Interviewer: The target is a four-helix bundle copper-binding protein from Alphaproteobacteria.

Target sequence: MSAMNRRSALGLGAGALLTGPAFAANATTGHETHHKAAAASTGPKPWETHADLIKVLNHCVATSEACLQHCLDAMNMGDNSLYECSQRVRETKALCEATRTLANAGSLHFEAIAAVCNDSCKSCRSECEKHAGHHAICGTCADSCEDVIKQLEG

Starting minibinder: DDDDDEDYDKKQIKEFKIEAMLEVIGELADFVKDVLKNSSSKDGKKLAKRLKKVLKSMFKEVLDYVEDS

Folding the sequences together gives this model.
Amino acid sequence: MSAMNRRSALGLGAGALLTGPAFAANATTGHETHHKAAAASTGPKPWETHADLIKVLNHCVATSEACLQHCLDAMNMGDNSLYECSQRVRETKALCEATRTLANAGSLHFEAIAAVCNDSCKSCRSECEKHAGHHAICGTCADSCEDVIKQLEG
Amino acid sequence: DDDDDEDYDKKQIKEFKIEAMLEVIGELADFVKDVLKNSSSKDGKKLAKRLKKVLKSMFKEVLDYVEDS
């Protein structure tokens, strides 16, 4: 512990000064006099609670948009094998955007939309994996869908 | 006095949540319409029906807010 303790790193500063006990005294003395205002200020915001999810949702929105554009370009060139992928990617993009909006808002409907988003991500991952060998952006999108699934189930 | 401040904060939070629901309804209504119109798959129609149910619940909350306002 301490060997490192020192520190460690931290520059803890050491430590000294790590006379933590002195600080503990602060916590005890404080503190009955200002209850209402202090209590009102506590608790994480919705975007803090969902921060990791929002990060993977942002990435999934970006990769699904790129993948959707690739699918459309390929179909315009005559490769209609990407039609189902294009549909799953479009669905997933919309649901990731909606889930992100409700997560930031702390909406009562977040969990219902997130459940639909999770199912969409599973379908999108499965479809995109079929094409990853010939279309690198499809593999990227499948990975992004998996990251969302892990956060929602996890 | 303090109660007035707390009422203001609650109204602002509620209005923000209503605005977020309106945004999602707008974004997903076109999506649901498109899937129901173009879907040839059982899975796509199933997804659209689940979304429709969620969107109806959200829209009801919006209407209740408007009625109370």

Designer: All the structures and binding changes here come from computation, not measurement.

Interviewer: What happens with the binder's Lys17 to Arg?

Designer: Computed binding stays about level. On the binder's first helix, either long, positive side chain hydrogen-bonds to the backbone of target Ala105 and Gly106. Arginine also rests against Ala105 and the pose shifts, but we keep the starting design.

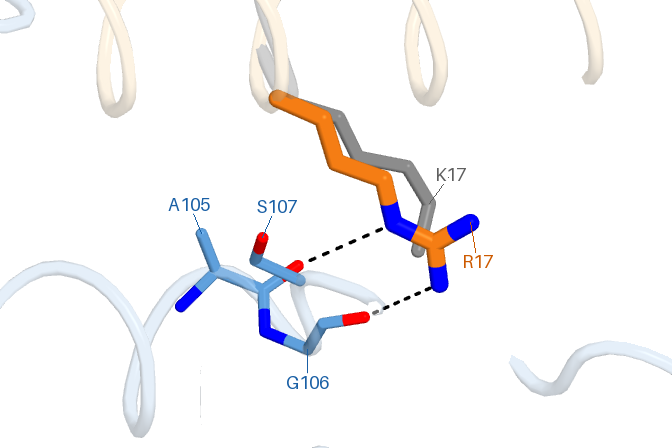
Lys17 to Arg near target Ala105 and Gly106, with the old side chain gray, the new one orange and target residues blue. Throughout, dashed lines are the polar contacts of just the one model drawn; some don't hold up in repeat predictions, and the text doesn't count them.

Interviewer: And Glu61 to Ile, on the second helix?

Designer: Computed binding goes down. Glutamate hydrogen-bonds to target His109, which isoleucine's hydrocarbon side chain cannot do. That loss may be the cause, though the mutant has no reliable pose to inspect.

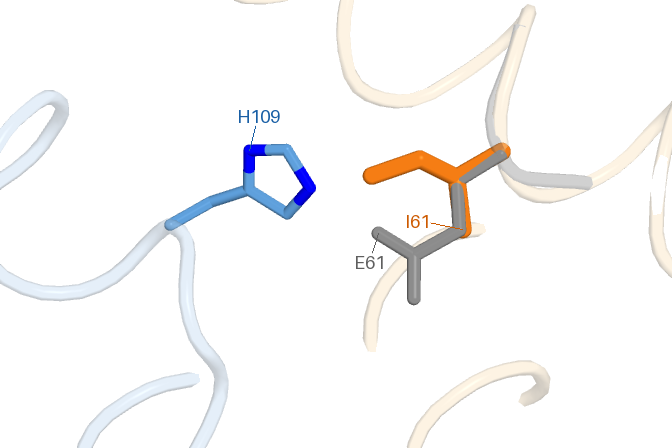
Glu61 to Ile, overlaid on the earlier pose beside target His109.

Interviewer: What about nearby Met58 to Tyr?

Designer: It sends computed binding sharply down. Flexible methionine lies against target Leu102 and His109. A rigid ring may not fit there, but the model cannot place this mutant with confidence.

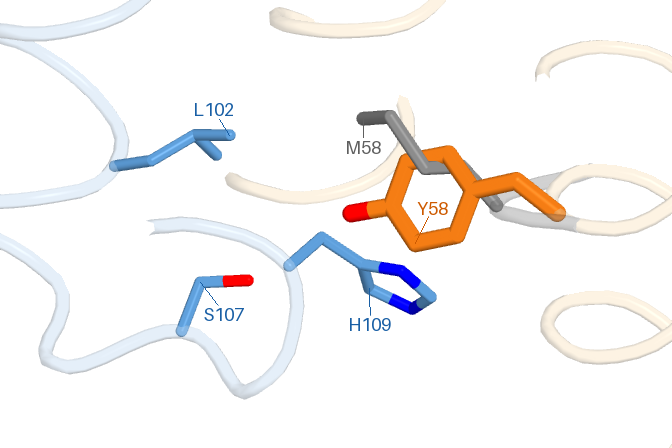
Met58 to Tyr, overlaid on the earlier pose near target Leu102 and His109.

Interviewer: How does a mutant with Phe16 to Gly, Val35 to Lys and Leu47 to Tyr fare?

Designer: Computed binding hardly moves. Glycine gives up phenylalanine's contact with target Ala105. Where valine grazed target Glu91, lysine forms a salt bridge, but sits near the target's positive Arg88. Tyrosine keeps leucine's contact with target Val116, reaches Asp119 and Ser120, and hydrogen-bonds to Glu91. The binder's Arg50 and Leu51 lose some packing, so gains and losses may cancel. We keep none of these swaps.

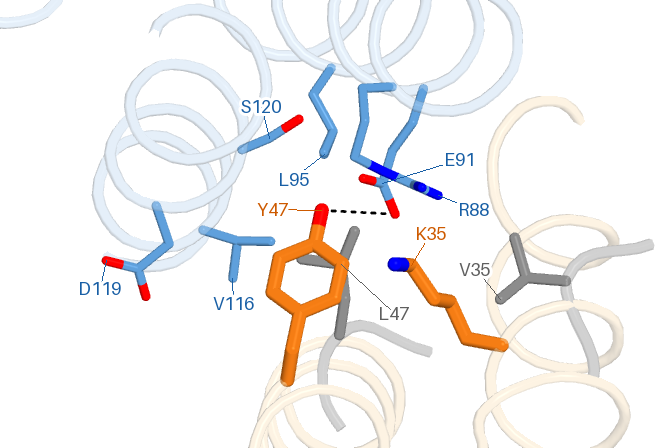
Leu47 to Tyr and Val35 to Lys near target Arg88, Glu91 and Val116.

Interviewer: What does Ser57 to Ala do?

Designer: Computed binding is essentially unchanged, though the pose shifts. Both small side chains only brush target His109, so the hydroxyl seems to add little. Serine stays.

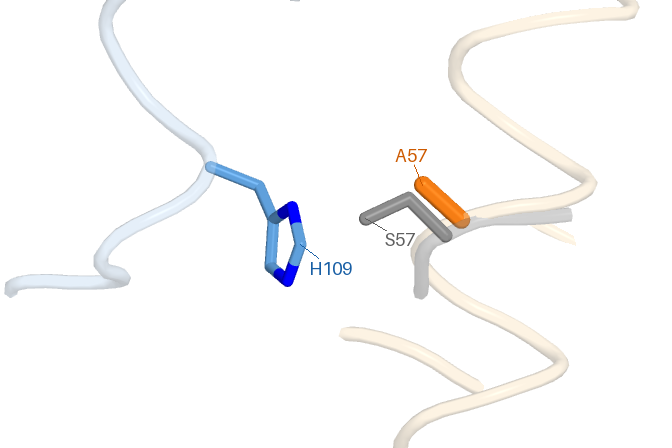
Ser57 to Ala beside target His109.

Interviewer: And Phe31 to Leu, on the first helix?

Designer: Computed binding goes up. Phenylalanine lies against target Glu91 and Ala94. In a shifted pose, leucine keeps both and reaches target Leu95, which the binder's Leu51 lets go. A smaller hydrophobic side chain may settle more easily against this helix. This mutant becomes the running best.

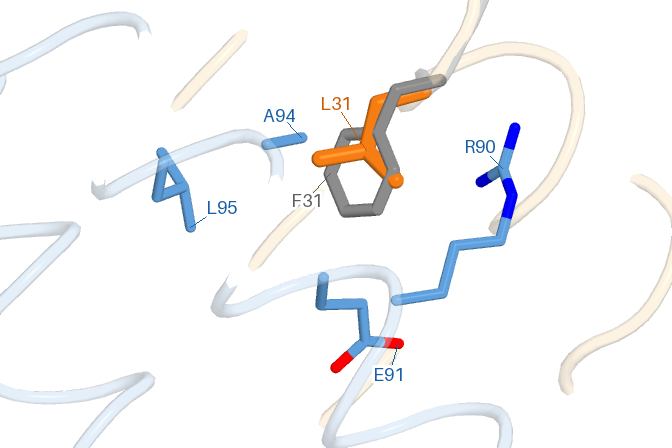
Phe31 to Leu near target Glu91, Ala94 and Leu95.

Interviewer: From there, what about Arg50 to Ile?

Designer: Down goes computed binding. From the second helix, arginine lays its stem on target Val116 and forms a salt bridge with Asp119. Isoleucine has no charge and scarcely reaches Val116, so both length and charge probably matter.

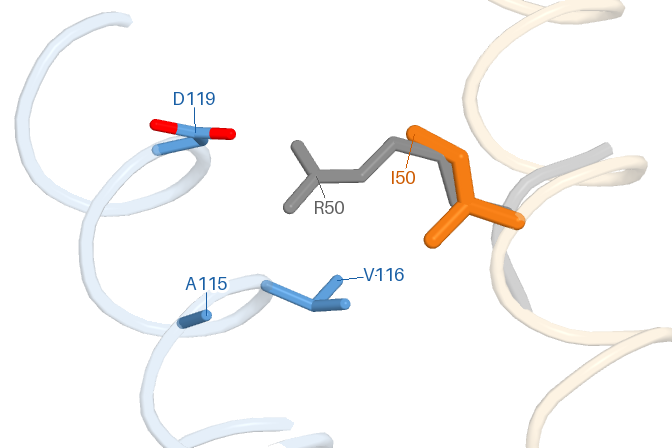
Arg50 to Ile near target Val116 and Asp119.

Interviewer: One turn along, Val54 to Ile?

Designer: With that swap computed binding goes up. Both residues sit against target Ala112 and Ile113, and the extra carbon may fill that hydrophobic patch better. The gain comes despite the binder's Asp34 losing its salt bridge to target Arg90. Ile54 joins Leu31 in the running best.

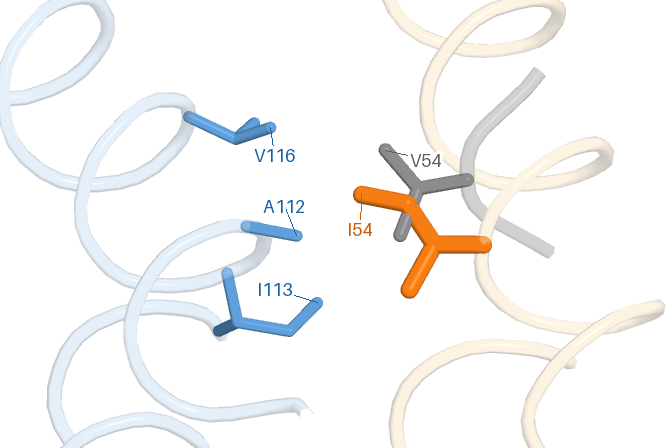
Val54 to Ile near target Ala112 and Ile113.

Interviewer: What happens with Leu31 to Gln?

Designer: Computed binding goes down steeply. Of leucine's contacts with target Glu91, Ala94 and Leu95, glutamine keeps only Ala94, and the pose shifts. It is similar in size to leucine but polar, which suggests this spot wants a hydrophobic side chain.

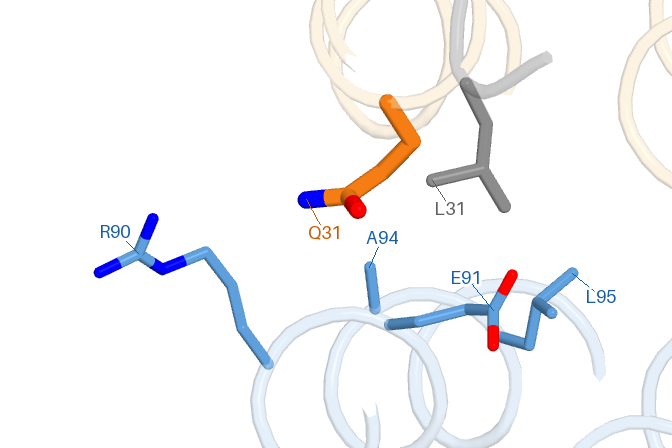
Leu31 to Gln near target Glu91, Ala94 and Leu95.

Interviewer: And Leu28 to Tyr?

Designer: Computed binding goes a long way down. In the running best, this first-helix leucine nestles against target Ala98 and Ile113. A large ring with a hydroxyl could crowd that space, although no dependable pose emerges to show it.

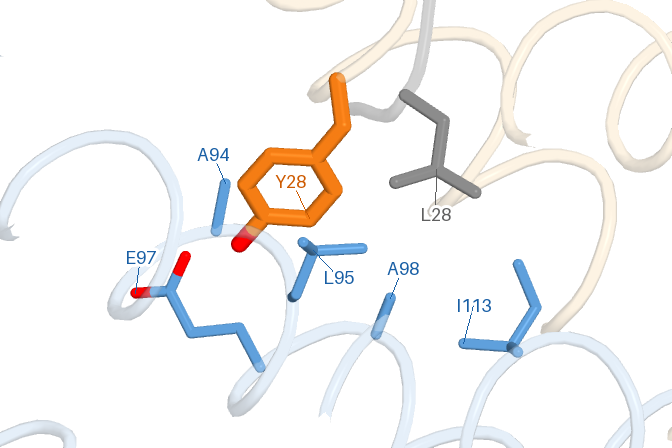
Leu28 to Tyr, overlaid on the earlier pose near target Ala98 and Ile113.

Interviewer: What about Val24 to His, Leu28 to Phe and Ile54 to Leu together?

Designer: That mutant takes computed binding far down, with no trustworthy pose. Val24 normally meets target Ala98, Thr101 and Leu102, while Leu28 and Ile54 share target Ile113. Adding rings and changing the branching may spoil that close fit, but no single swap can be blamed.

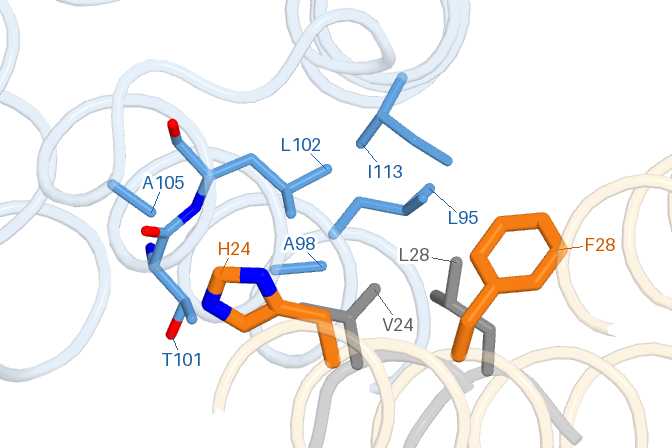
Val24 to His and Leu28 to Phe, overlaid on the earlier pose near target Ala98, Thr101, Leu102 and Ile113.

Interviewer: How does the binder's Glu23 to Asp fare?

Designer: Computed binding holds steady. Glutamate only skims target Thr101, and the shorter aspartate makes no lasting contact. The position looks peripheral, and the running best stands.

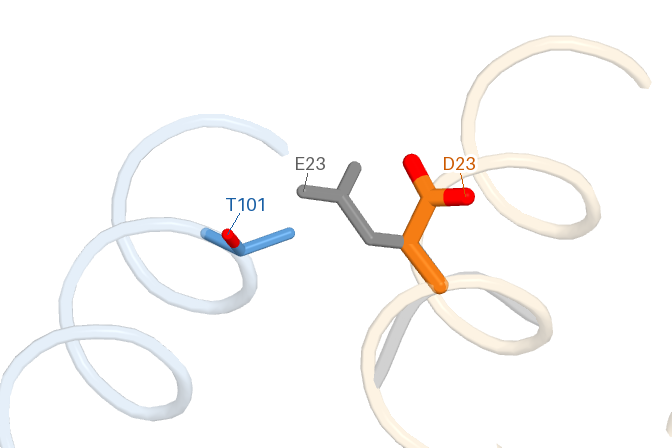
Glu23 to Asp beside target Thr101.

Interviewer: And Met21 to Ala with Lys45 to Leu and Leu47 to Arg?

Designer: There is no clear change in computed binding. Alanine drops methionine's contact with target His109, and position 45 has no steady partner either way. Leu47 touches target Glu91 in the running best. Arginine forms a salt bridge with it and reaches target Val116, Asp119 and Ser120, but approaches the like-charged Arg88. The pose shifts and the effects may offset each other, so nothing carries forward.

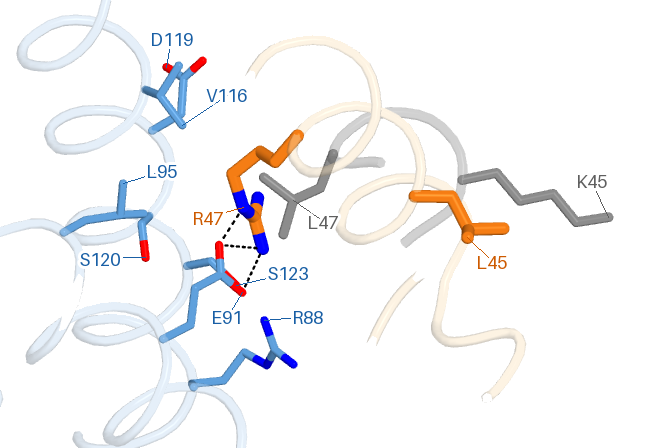
Leu47 to Arg and Lys45 to Leu, with target Arg88, Glu91, Val116 and Asp119.

Interviewer: What about Leu47 to Glu alone?

Designer: Computed binding goes down. Glutamate touches target Val116 but brings a negative charge close to Glu91, where leucine simply packed. The pose shifts, and the binder's Leu31 leaves target Ala94 and Leu95. Repulsion is a plausible cause, since the mutants carrying tyrosine or arginine here held level.

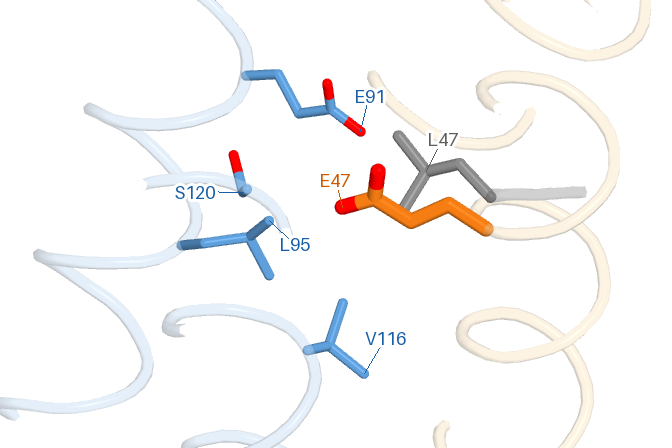
Leu47 to Glu near target Glu91 and Val116.

Interviewer: And Lys17 to Leu, Val35 to Lys and Arg50 to Ile?

Designer: Together they bring computed binding down. Lys17 by now only grazes target Ala105 and Gly106, whereas leucine contacts Met4, Ala105 and Ser107 in a shifted pose. Lys35 adds a salt bridge to valine's contact with target Glu91, again near Arg88. Ile50 forfeits the bridge to target Asp119. That swap hurt on its own earlier, making it the likeliest culprit.

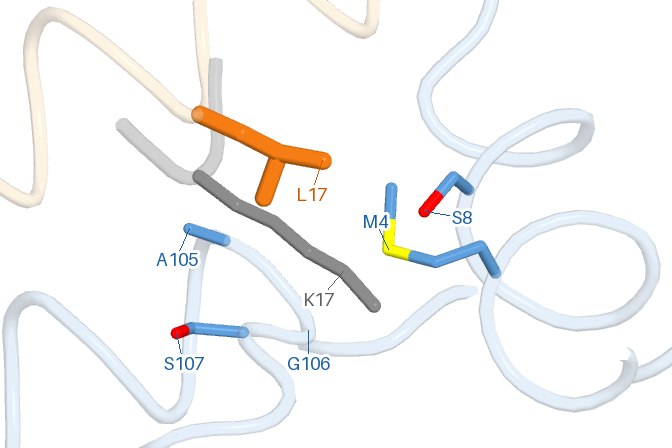
Lys17 to Leu near target Met4, Ala105 and Ser107.

Interviewer: What do Lys10 to Glu, Lys17 to Arg and Gly44 to Ser do?

Designer: Computed binding goes up. Position 10 makes no steady contact before or after. Arg17 turns lysine's glancing touch into hydrogen bonding with the backbone of target Ala105 and Gly106. On the second helix, where glycine had no partner, serine's hydroxyl can hydrogen-bond to target Arg88 and Glu91. The pose shifts too, restoring the bridge from binder Asp34 to target Arg90 while Leu31 loses some packing.

Arg17 alone made little difference in the starting design, so Ser44 is a tempting explanation, but no mutant isolates it. All three swaps enter the running best.

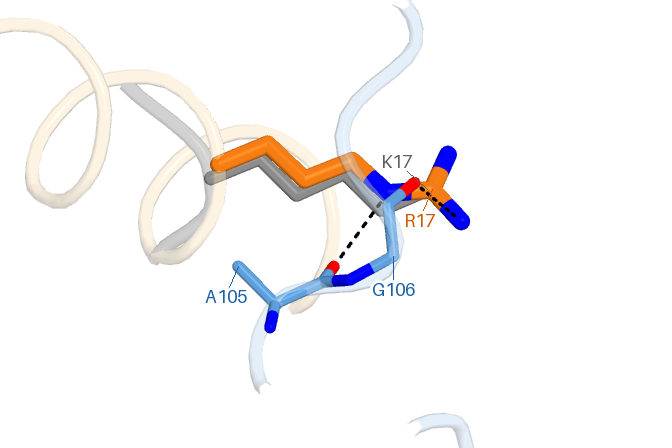
Lys17 to Arg near target Ala105 and Gly106, with the old binder overlaid on the new pose.

Interviewer: How about Asp4 to Glu, Ser57 to Leu and Met58 to Thr?

Designer: Computed binding goes down, and the binder adopts a different pose. Position 4 has no stable contact either way. Leu57 packs against target His109, which serine only brushed, and gains a backbone hydrogen bond with it. But Met58 spans target Leu102, His109 and Ile113, and short threonine hardly reaches Leu102 and His109. That lost packing may outweigh the gain, though the swaps cannot be separated.

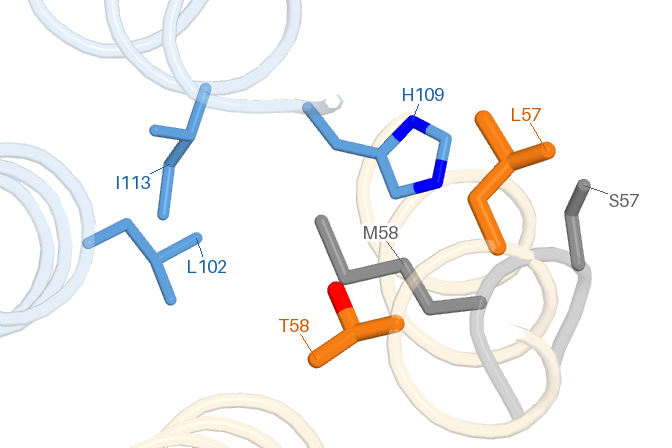
Met58 to Thr and Ser57 to Leu near target Leu102, His109 and Ile113.

Interviewer: And Phe16 to Val?

Designer: Computed binding stays much the same. Phenylalanine has no steady contact in the running best. Valine touches target Ala105 as the pose shifts, apparently to little benefit, so Phe16 stays.

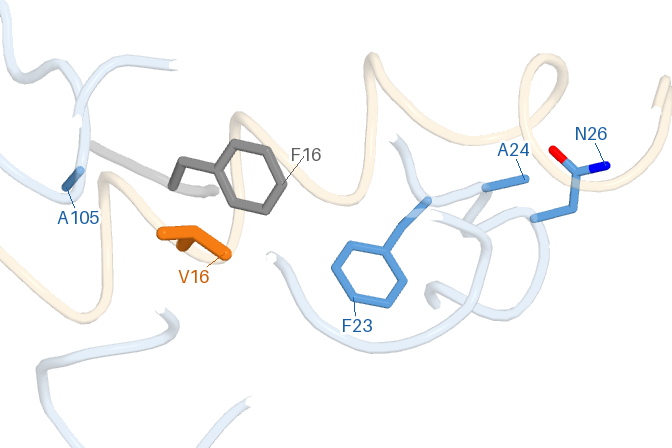
Phe16 to Val near the target's Phe23, Ala24 and Ala105.

Interviewer: Which design is best overall?

Designer: The one carrying Phe31 to Leu, Val54 to Ile, Lys10 to Glu, Lys17 to Arg and Gly44 to Ser. Its computed binding is far above the start's, and its interface is predicted with confidence.

Final sequence: DDDDDEDYDEKQIKEFRIEAMLEVIGELADLVKDVLKNSSSKDSKKLAKRLKKILKSMFKEVLDYVEDS

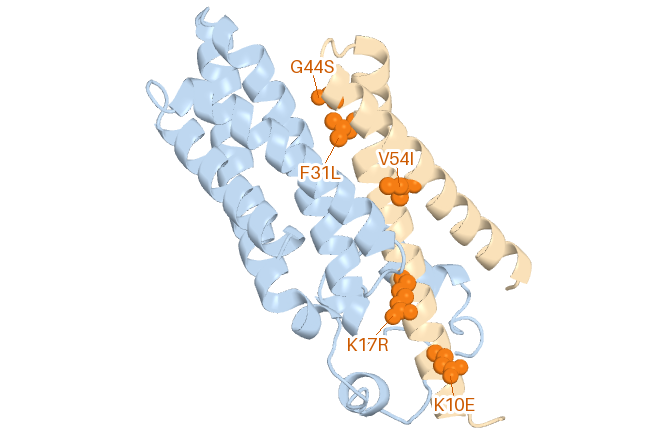
The final complex, with the target pale blue, the binder pale orange and side chains that differ from the start as orange spheres.

Interviewer: So what does this target want from a binder?

Designer: The predictions favor a hydrophobic center of medium-sized, nonaromatic side chains. Binder Val24, Leu28, Leu47, Leu51, Ile54 and Met58 cover the target's Ala94, Leu95, Ala98, Leu102, Ala112, Ile113 and Val116, with Leu31 alongside. Leucine is favored over phenylalanine at 31, isoleucine over valine at 54, and a long, flexible chain at 58.

Around that center, they favor matched polar partners: a long positive side chain at binder position 50 for target Asp119, and a hydrogen-bonding one at 61 for target His109. Arg17 by the target's Ala105 and Gly106 backbone, and Ser44 by its Arg88 and Glu91, are supported only as part of a combination. Binder positions 16 and 23 seem forgiving.

The predictions argue against rings at binder positions 28 and 58, polar glutamine at 31, a negative charge at 47, and trading Arg50 or Glu61 for a hydrophobic residue like isoleucine.